An isoleucine in a loop of the target stood out at this site, a hydrophobic side chain among many charged ones on the neighbouring helices and strands. The target was a putative amino acid metabolism protein from Carnobacteriaceae, possibly a single domain of it, and the binder was a 115-residue nanobody. All structures and binding effects described here were predicted, and none was measured.

Target sequence: MALLQKDHLDGANDWYRMNPSAKKYALRDNGFEETKNGNFQFSRDLEIGKPTSPKLKITISSDLKSLKMSAVTANGLRSVNLYKNDKTAEAREKAEYLLSDFVESNIVEKAND

Starting nanobody: QVQLVESGGGLVQAGGSLRLSCAASGFTISKAILAWYRQAPGKEREWVAAISSDGDYIKYADSVKGRFTISRDNAKNTVYLQMNSLKPEDTAVYYCYVFRRRDYWGQGTQVTVSA

Co-folded model of the target and the binder:
């Protein structure tokens, strides 16, 4: 999938871009794994106490200048709009928490401007 | 580094109560999403309770609803599990868990409930 200069989760008001200070070692320390193509991927279940849950997925380019993010079903095959209704409220809260944590860790920054 | 240290386990008679504590270091629990899990001998680790980052969302497994209460004390950076009306079926190692970019687990504290 195409990596972008900024991206957001479907339905979300907040947009994000790469923090210019991000470093590869910081990505590894923050739960990203390097792919064989040199990109970095993060994947995290968004609901506690369930055998399957939506996942937050983030891919970052090898040059650390572009990204893509999505919420997907547990098997990864379909997009999930976490903001459509309250059925996904737990997953939405956890996705926002993770993104805020990535902002605090200087991996990404808000790009609402 | 994230560390979670459980305490408060022990031996208790059925019908009794225990309060488990999980002291956190390396992060501030006020914005964290926290849970307790347990693992009985010969069984898979199972989720028990969770509390959201702002405390608005608290969930319990059906087997413990009405008997267990999860809470936190942000000043002490500690999460608690108050366990009342304990049953022999509650015998397990109880693990503190924090939801972050990765799974973080404590080492566990043993709870044994005798008939």
């Amino acid at each position: 999938m195409a990596l972008l200069q900024k991206d957001h989760l479907d339905g979300a008001n907040d947009w994000y871009r790469m923090n210019p200070s991000a470093k590869k070692y910081a990505l590894r320390d923050n739960g990203f794994e390097e792919t064989k193509n040199g990109n970095f991927q993060f994947s995290r279940d968004l609901e506690i106490g369930k055998p399957t849950s939506p996942k937050l997925k983030i891919t970052i380019s090898s040059d650390l200048k572009s990204l893509k993010m999505s919420a997907v079903t547990a098997n990864g095959l379909r997009s999930v709009n976490l903001y459509k209704n309250d059925k996904t409220a737990e997953a939405r809260e956890k996705a926002e928490y993770l993104l805020s944590d990535f902002v605090e860790s200087n991996i990404v920054e808000k790009a609402n401007d | 580094q994230v560390q979670l240290v459980e305490s408060g386990g022990g031996l208790v008679q059925a019908g009794g109560s225990l309060r488990l504590s999980c002291a956190a270091s390396g992060f501030t629990i006020s914005k964290a999403i926290l849970a307790w899990y347990r693992q009985a001998p010969g069984k898979e680790r199972e989720w028990v309770a969770a509390i959201s980052s702002d405390g608005d969302y608290i969930k319990y497994a059906d087997s413990v609803k009405g008997r267990f209460t999860i809470s936190r004390d942000n000043a002490k950076n500690t999460v608690y599990l108050q366990m009342n009306s304990l049953k022999p079926e509650d015998t397990a190692v109880y693990y503190c868990y924090v939801f972050r970019r990765r799974d973080y687990w404590g080492q566990g504290t043993q709870v044994t409930v005798s008939a």

Residues are numbered sequentially along each chain, not by an antibody scheme. The loop isoleucine was target I48, which lay against the nanobody's framework and CDR3. Nearby, a target helix presented the acidic E90, E93 and D101 along with K94, Y97 and L98, and a strand supplied R44. Both chains had a tyrosine at position 97. Changes always refer to the binder.

Given Y57F, K59H and F99I together, the binder was predicted to bind far worse than the starting design. In CDR2, Y57 had hydrogen-bonded to target E90, while K59 had formed a salt bridge with E90 and bonded to the backbone of I48. In CDR3, F99 had nestled among target R44, L46, I48, K94, Y97 and L98. The mutant could not be placed reliably, and no single change could be blamed.

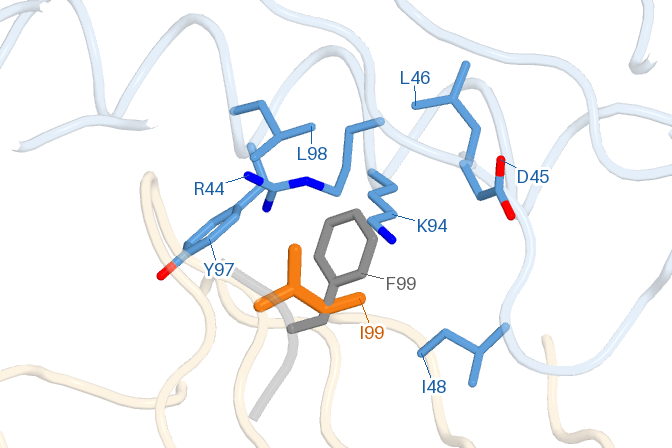
F99I near target R44, L46, I48, K94, Y97 and L98, with the old side chain gray, the new one orange and target residues blue. Each close-up shows one of several predicted models, with close polar atoms joined by dashes; the text counts only contacts that most of the models share.

The predicted effect of K31T, A32Y and R101P, judged against the starting design, was a reduction in binding. In CDR1, K31 had paired with target E104 and A32 had grazed target Y97. In CDR3, R101 had formed a salt bridge with target D101 and hydrogen bonds to N30 and S105. The mutant's position was uncertain, and the cause remained unresolved.

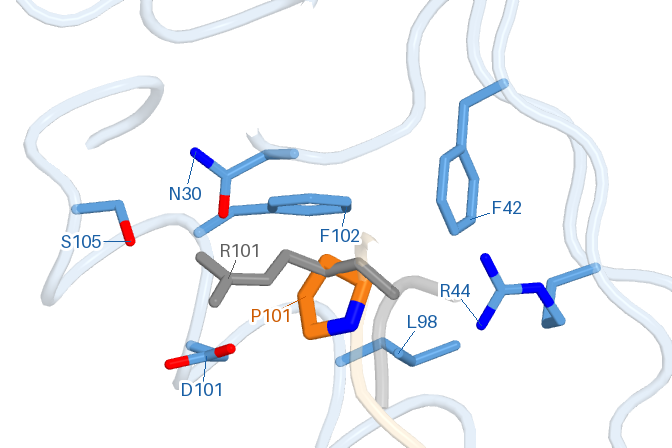
R101P with target N30, F42, D101, F102 and S105.

With Y57R engineered in, the binder was modelled as a looser partner. The tyrosine had rested on target E90 and hydrogen-bonded to it, whereas the arginine lay against A89 and formed no salt bridge despite the nearby acids. Binder K31 gained a backbone bond to target Y97, but S52 lost its bond to target E93 and R100 its pairing with target D101. A flexible side chain may have supported this edge less well than a ring.

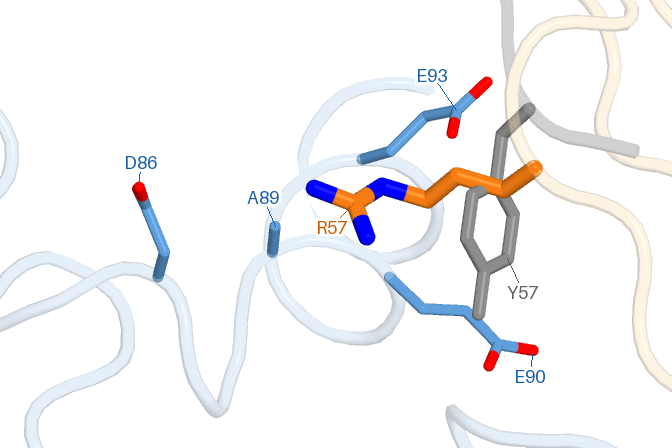
Y57R with target D86, A89, E90 and E93.

For R102E, the takeaway was that predicted binding deteriorated sharply. This CDR3 arginine had hydrogen-bonded to the backbone of target R28, and the mutant had no dependable placement. Glutamate cannot donate that bond, and its negative charge may have been unwelcome near target D29.

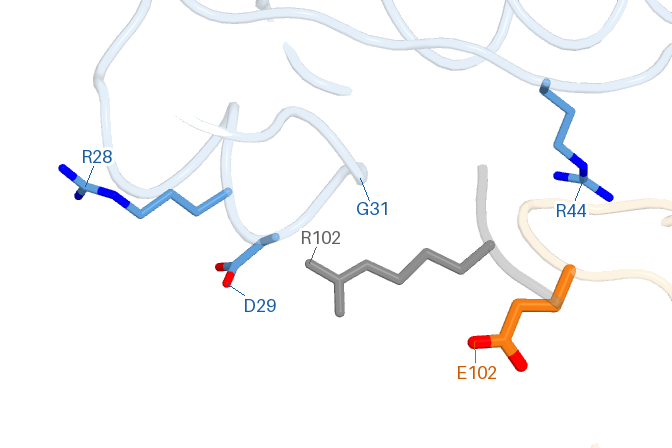
R102E with target R28, D29, G31 and R44.

Given A35F, the mutant was expected to fall far short of the starting design. The small CDR1 alanine had only brushed target I48, and with phenylalanine the complex could not be modelled with confidence. Light contact need not mean spare room, and the ring probably crowded the space that I48 occupied.

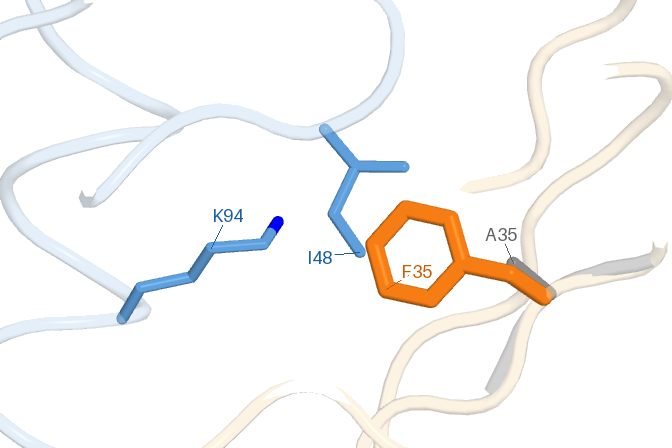
A35F, laid onto the earlier design's pose, with target I48 and K94.

If given A32R, S52P and Y97R, the binder was likely to bind far worse. A32 had skimmed target Y97, S52 in CDR2 had hydrogen-bonded to target E93, and binder Y97 in CDR3 had touched target I48 and bonded to R44. No trustworthy arrangement emerged. Proline lacks the serine's hydroxyl, and arginine at 97 would bring like charge toward target R44, but these effects could not be separated.

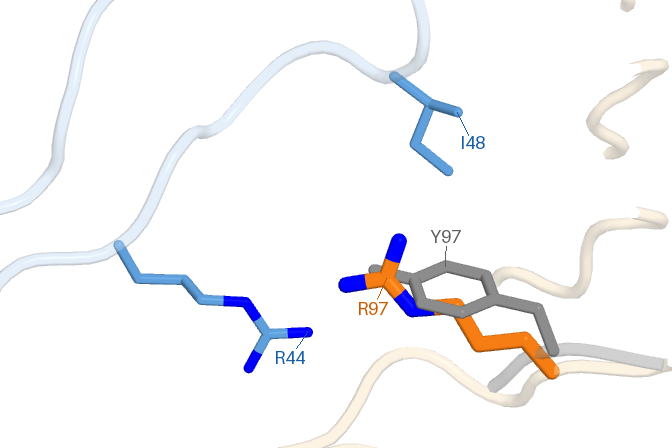
Binder Y97R with target R44 and I48.

The computed effect of F99L was a large reduction in binding. The phenylalanine had occupied the mostly hydrophobic patch between target I48 and the helix bearing K94, Y97 and L98. The leucine mutant found no convincing position, so its contacts offered no explanation. Hydrophobicity alone was apparently not enough, and shape or the surrounding residues may have mattered.

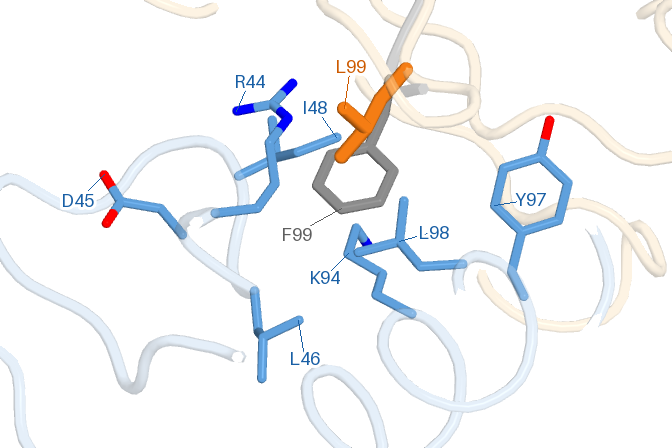
F99L, laid onto the earlier design's pose, with target R44, L46, I48, K94, Y97 and L98.

With S52V, the binder was predicted to be an essentially unchanged partner. Valine made only glancing contact with target E93, where serine had hydrogen-bonded. Binder S53, R100 and R101 also lost bonds to target E93, R44 and N30, respectively, while R100 gained a salt bridge with target E104. The serine's bond therefore seemed dispensable in this setting, at least when the replacement stayed compact.

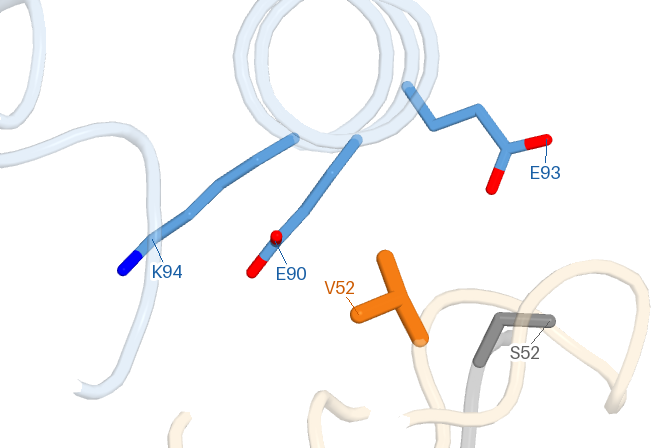
S52V with target E90, E93 and K94.

For D54K, Y57H and F99Q, predicted binding deteriorated. D54 in CDR2 had sat close to the like-charged target E93, Y57 had bonded to target E90, and F99 had filled the patch beside target I48. The mutant's placement was unreliable. Any relief of repulsion may have been outweighed by a polar glutamine in that patch or by the loss of the tyrosine, though no change was isolated.

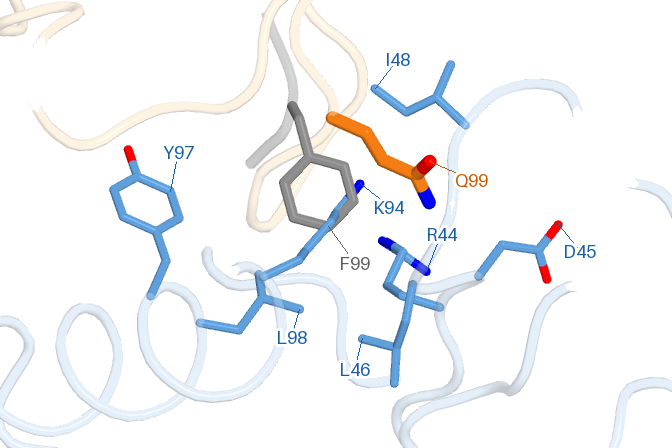
F99Q with target R44, L46, I48, K94, Y97 and L98.

Given D54S, K59H and F99I, the mutant was expected to surpass the starting design by a wide margin. S54 hydrogen-bonded to target E93, replacing an acid that had faced another acid. H59 gave up the lysine's salt bridge and its bond to target I48, but lay against target E90 and hydrogen-bonded to it. I99 covered less than the phenylalanine, keeping contact with target R44 and I48 and adding a backbone bond to K94. Binder K31 drew in against target K94, Y97 and S100, while binder S53 and Y97 lost their bonds to target E93 and R44.

All three changes were carried forward in what became the best design so far. K59H and F99I had fared very badly alongside Y57F with D54 still present, so their value apparently depended on context. Relief of repulsion at target E93 was a plausible contributor, but D54S was never tried alone.

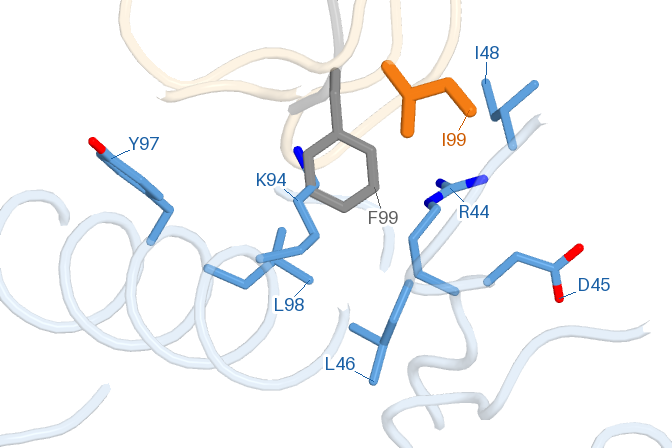
F99I with target R44, L46, I48, K94, Y97 and L98.

Given K31Q, A50K and Y57V, that design was predicted to bind far worse. K31 had by then formed salt bridges with target D101 and E104, A50 in CDR2 had touched target I48, and Y57 had lain across target A89, E90 and E93. The mutant could not be positioned securely. A long, charged lysine beside I48 and the removal of the ring at 57 were both possible causes.

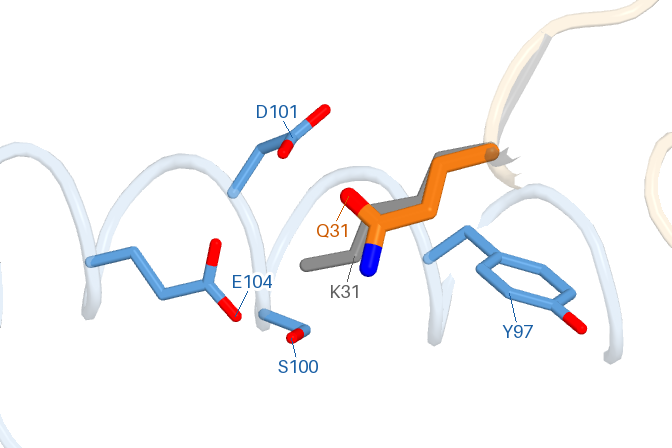
K31Q, laid onto the earlier design's pose, with target Y97, S100, D101 and E104.

The predicted effect of S52Q, judged against the best design so far, was a large reduction in binding. Serine had hydrogen-bonded to target E93, and the glutamine mutant gave no credible complex. Since valine had been tolerated earlier without that bond, the likelier problem was glutamine's length, with CDR2 sitting close to the helix.

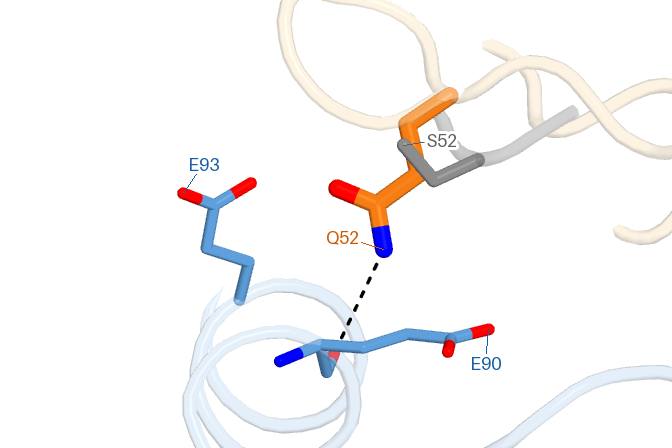
S52Q with target E90 and E93.

With Y97N engineered in, the binder was modelled as a far looser partner. The binder's tyrosine had pressed against target I48, whereas asparagine kept no consistent contact with the target. Binder A35 also lost touch with I48, and I99 with target R44. The ring seemed to form one wall of the pocket around I48, a role that a short polar side chain could not fill.

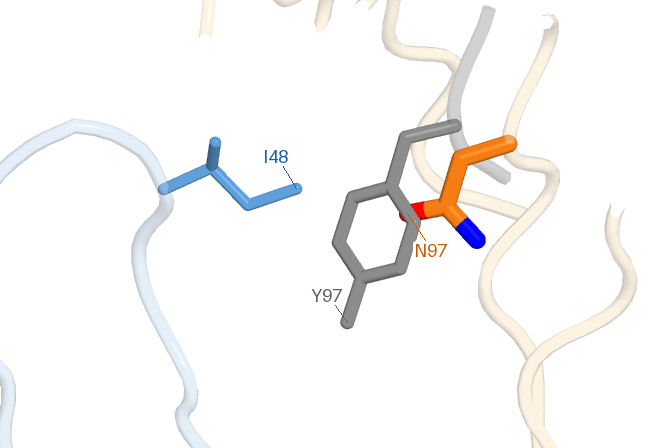
Binder Y97N with target I48.

For A35L, the takeaway was a steep fall in predicted binding. The alanine had been in direct contact with target I48, and the leucine mutant had no well-defined position. Together with A35F, this suggested that the pocket needed a small residue here and that added hydrophobic bulk obstructed it.

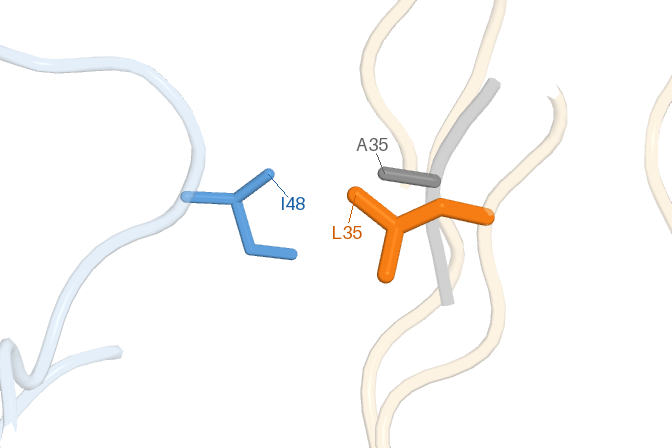
A35L with target I48.

Given R101G, the mutant was expected to surpass the best design so far. Glycine kept the backbone bond to target R44 but gave up the arginine's salt bridge with target D101, its bonds to N30 and S105, and its contact with F102. Elsewhere, binder S53 gained a backbone bond to target E93, R102 settled against target D29, and D103 against target R44. Removing a bulky side chain may have let CDR3 seat better, with a backbone freedom that the earlier proline would not have offered. R101G was carried forward.

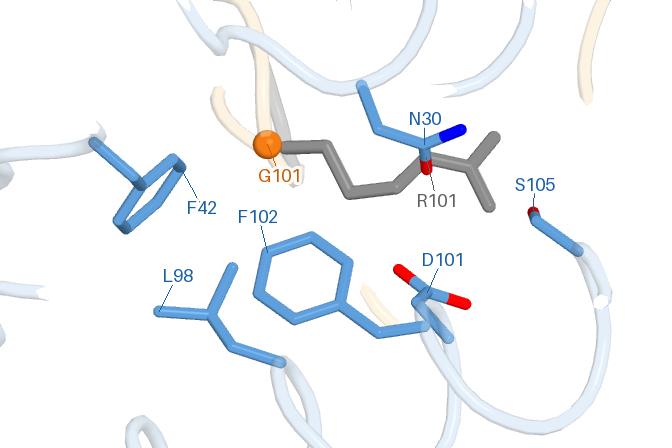
R101G with target N30, F42, L98, D101, F102 and S105.

Given Y57F alone, the binder was likely to bind about as well as the best design so far. Phenylalanine lay across target A89, E90 and E93 just as tyrosine had, although binder H59 no longer rested on E90. In this background the ring appeared to do the work and the hydroxyl to add little. The tyrosine was retained.

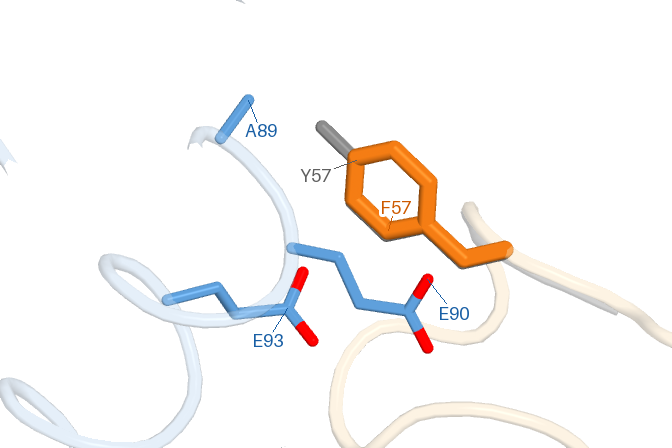
Y57F with target A89, E90 and E93.

The computed effect of K31T alone, judged against the best design so far, was an improvement in binding. The lysine's salt bridges with target D101 and E104 and its bond to S100 disappeared. Threonine stayed against target Y97, touched and hydrogen-bonded to D101, and made a backbone bond to K94. A short side chain close to the helix may have been worth more than flexible, exposed charge pairs. The change was kept, although it had earlier fared worse in company with A32Y and R101P.

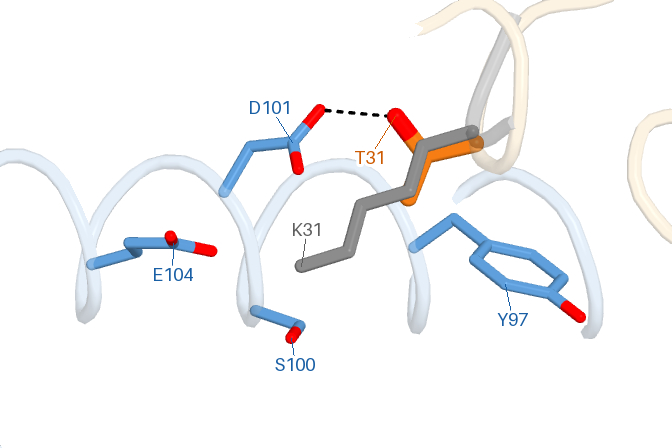
K31T with target Y97, S100, D101 and E104.

The best design overall carried K31T, D54S, K59H, F99I and R101G. It was predicted to bind far better than the starting nanobody, and its interface was modelled with confidence.

Final sequence: QVQLVESGGGLVQAGGSLRLSCAASGFTISTAILAWYRQAPGKEREWVAAISSSGDYIHYADSVKGRFTISRDNAKNTVYLQMNSLKPEDTAVYYCYVIRGRDYWGQGTQVTVSA

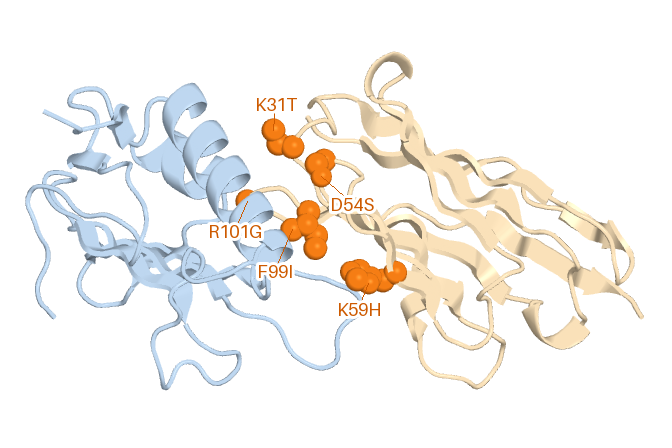
The whole final complex, with the target pale blue, the binder pale orange and side chains that differ from the start shown as orange spheres.

Taken together, the predictions favored a snug hydrophobic pocket for target I48, built from binder I33, A35, W47, A50, Y97 and I99. Position 35 needed to stay small, and the aromatic ring at 97 was best kept. Isoleucine served at 99, though it was favorable only in combination with D54S and K59H.

Along the target helix, the predictions favored compact, uncharged hydrogen-bonding residues: serines at 52 to 54 facing E93, histidine at 59 facing E90, and threonine at 31 facing D101. Either tyrosine or phenylalanine suited position 57. In CDR3, they favored glycine at 101, with R100 paired to target D101, D103 paired to target R44, and R102 beside target D29. The things to avoid were bulk at 35, a long side chain at 52, arginine at 57, a small polar residue at 97 and an acid at 102. Despite the site's many charges, close fit appeared to count for more than additional salt bridges.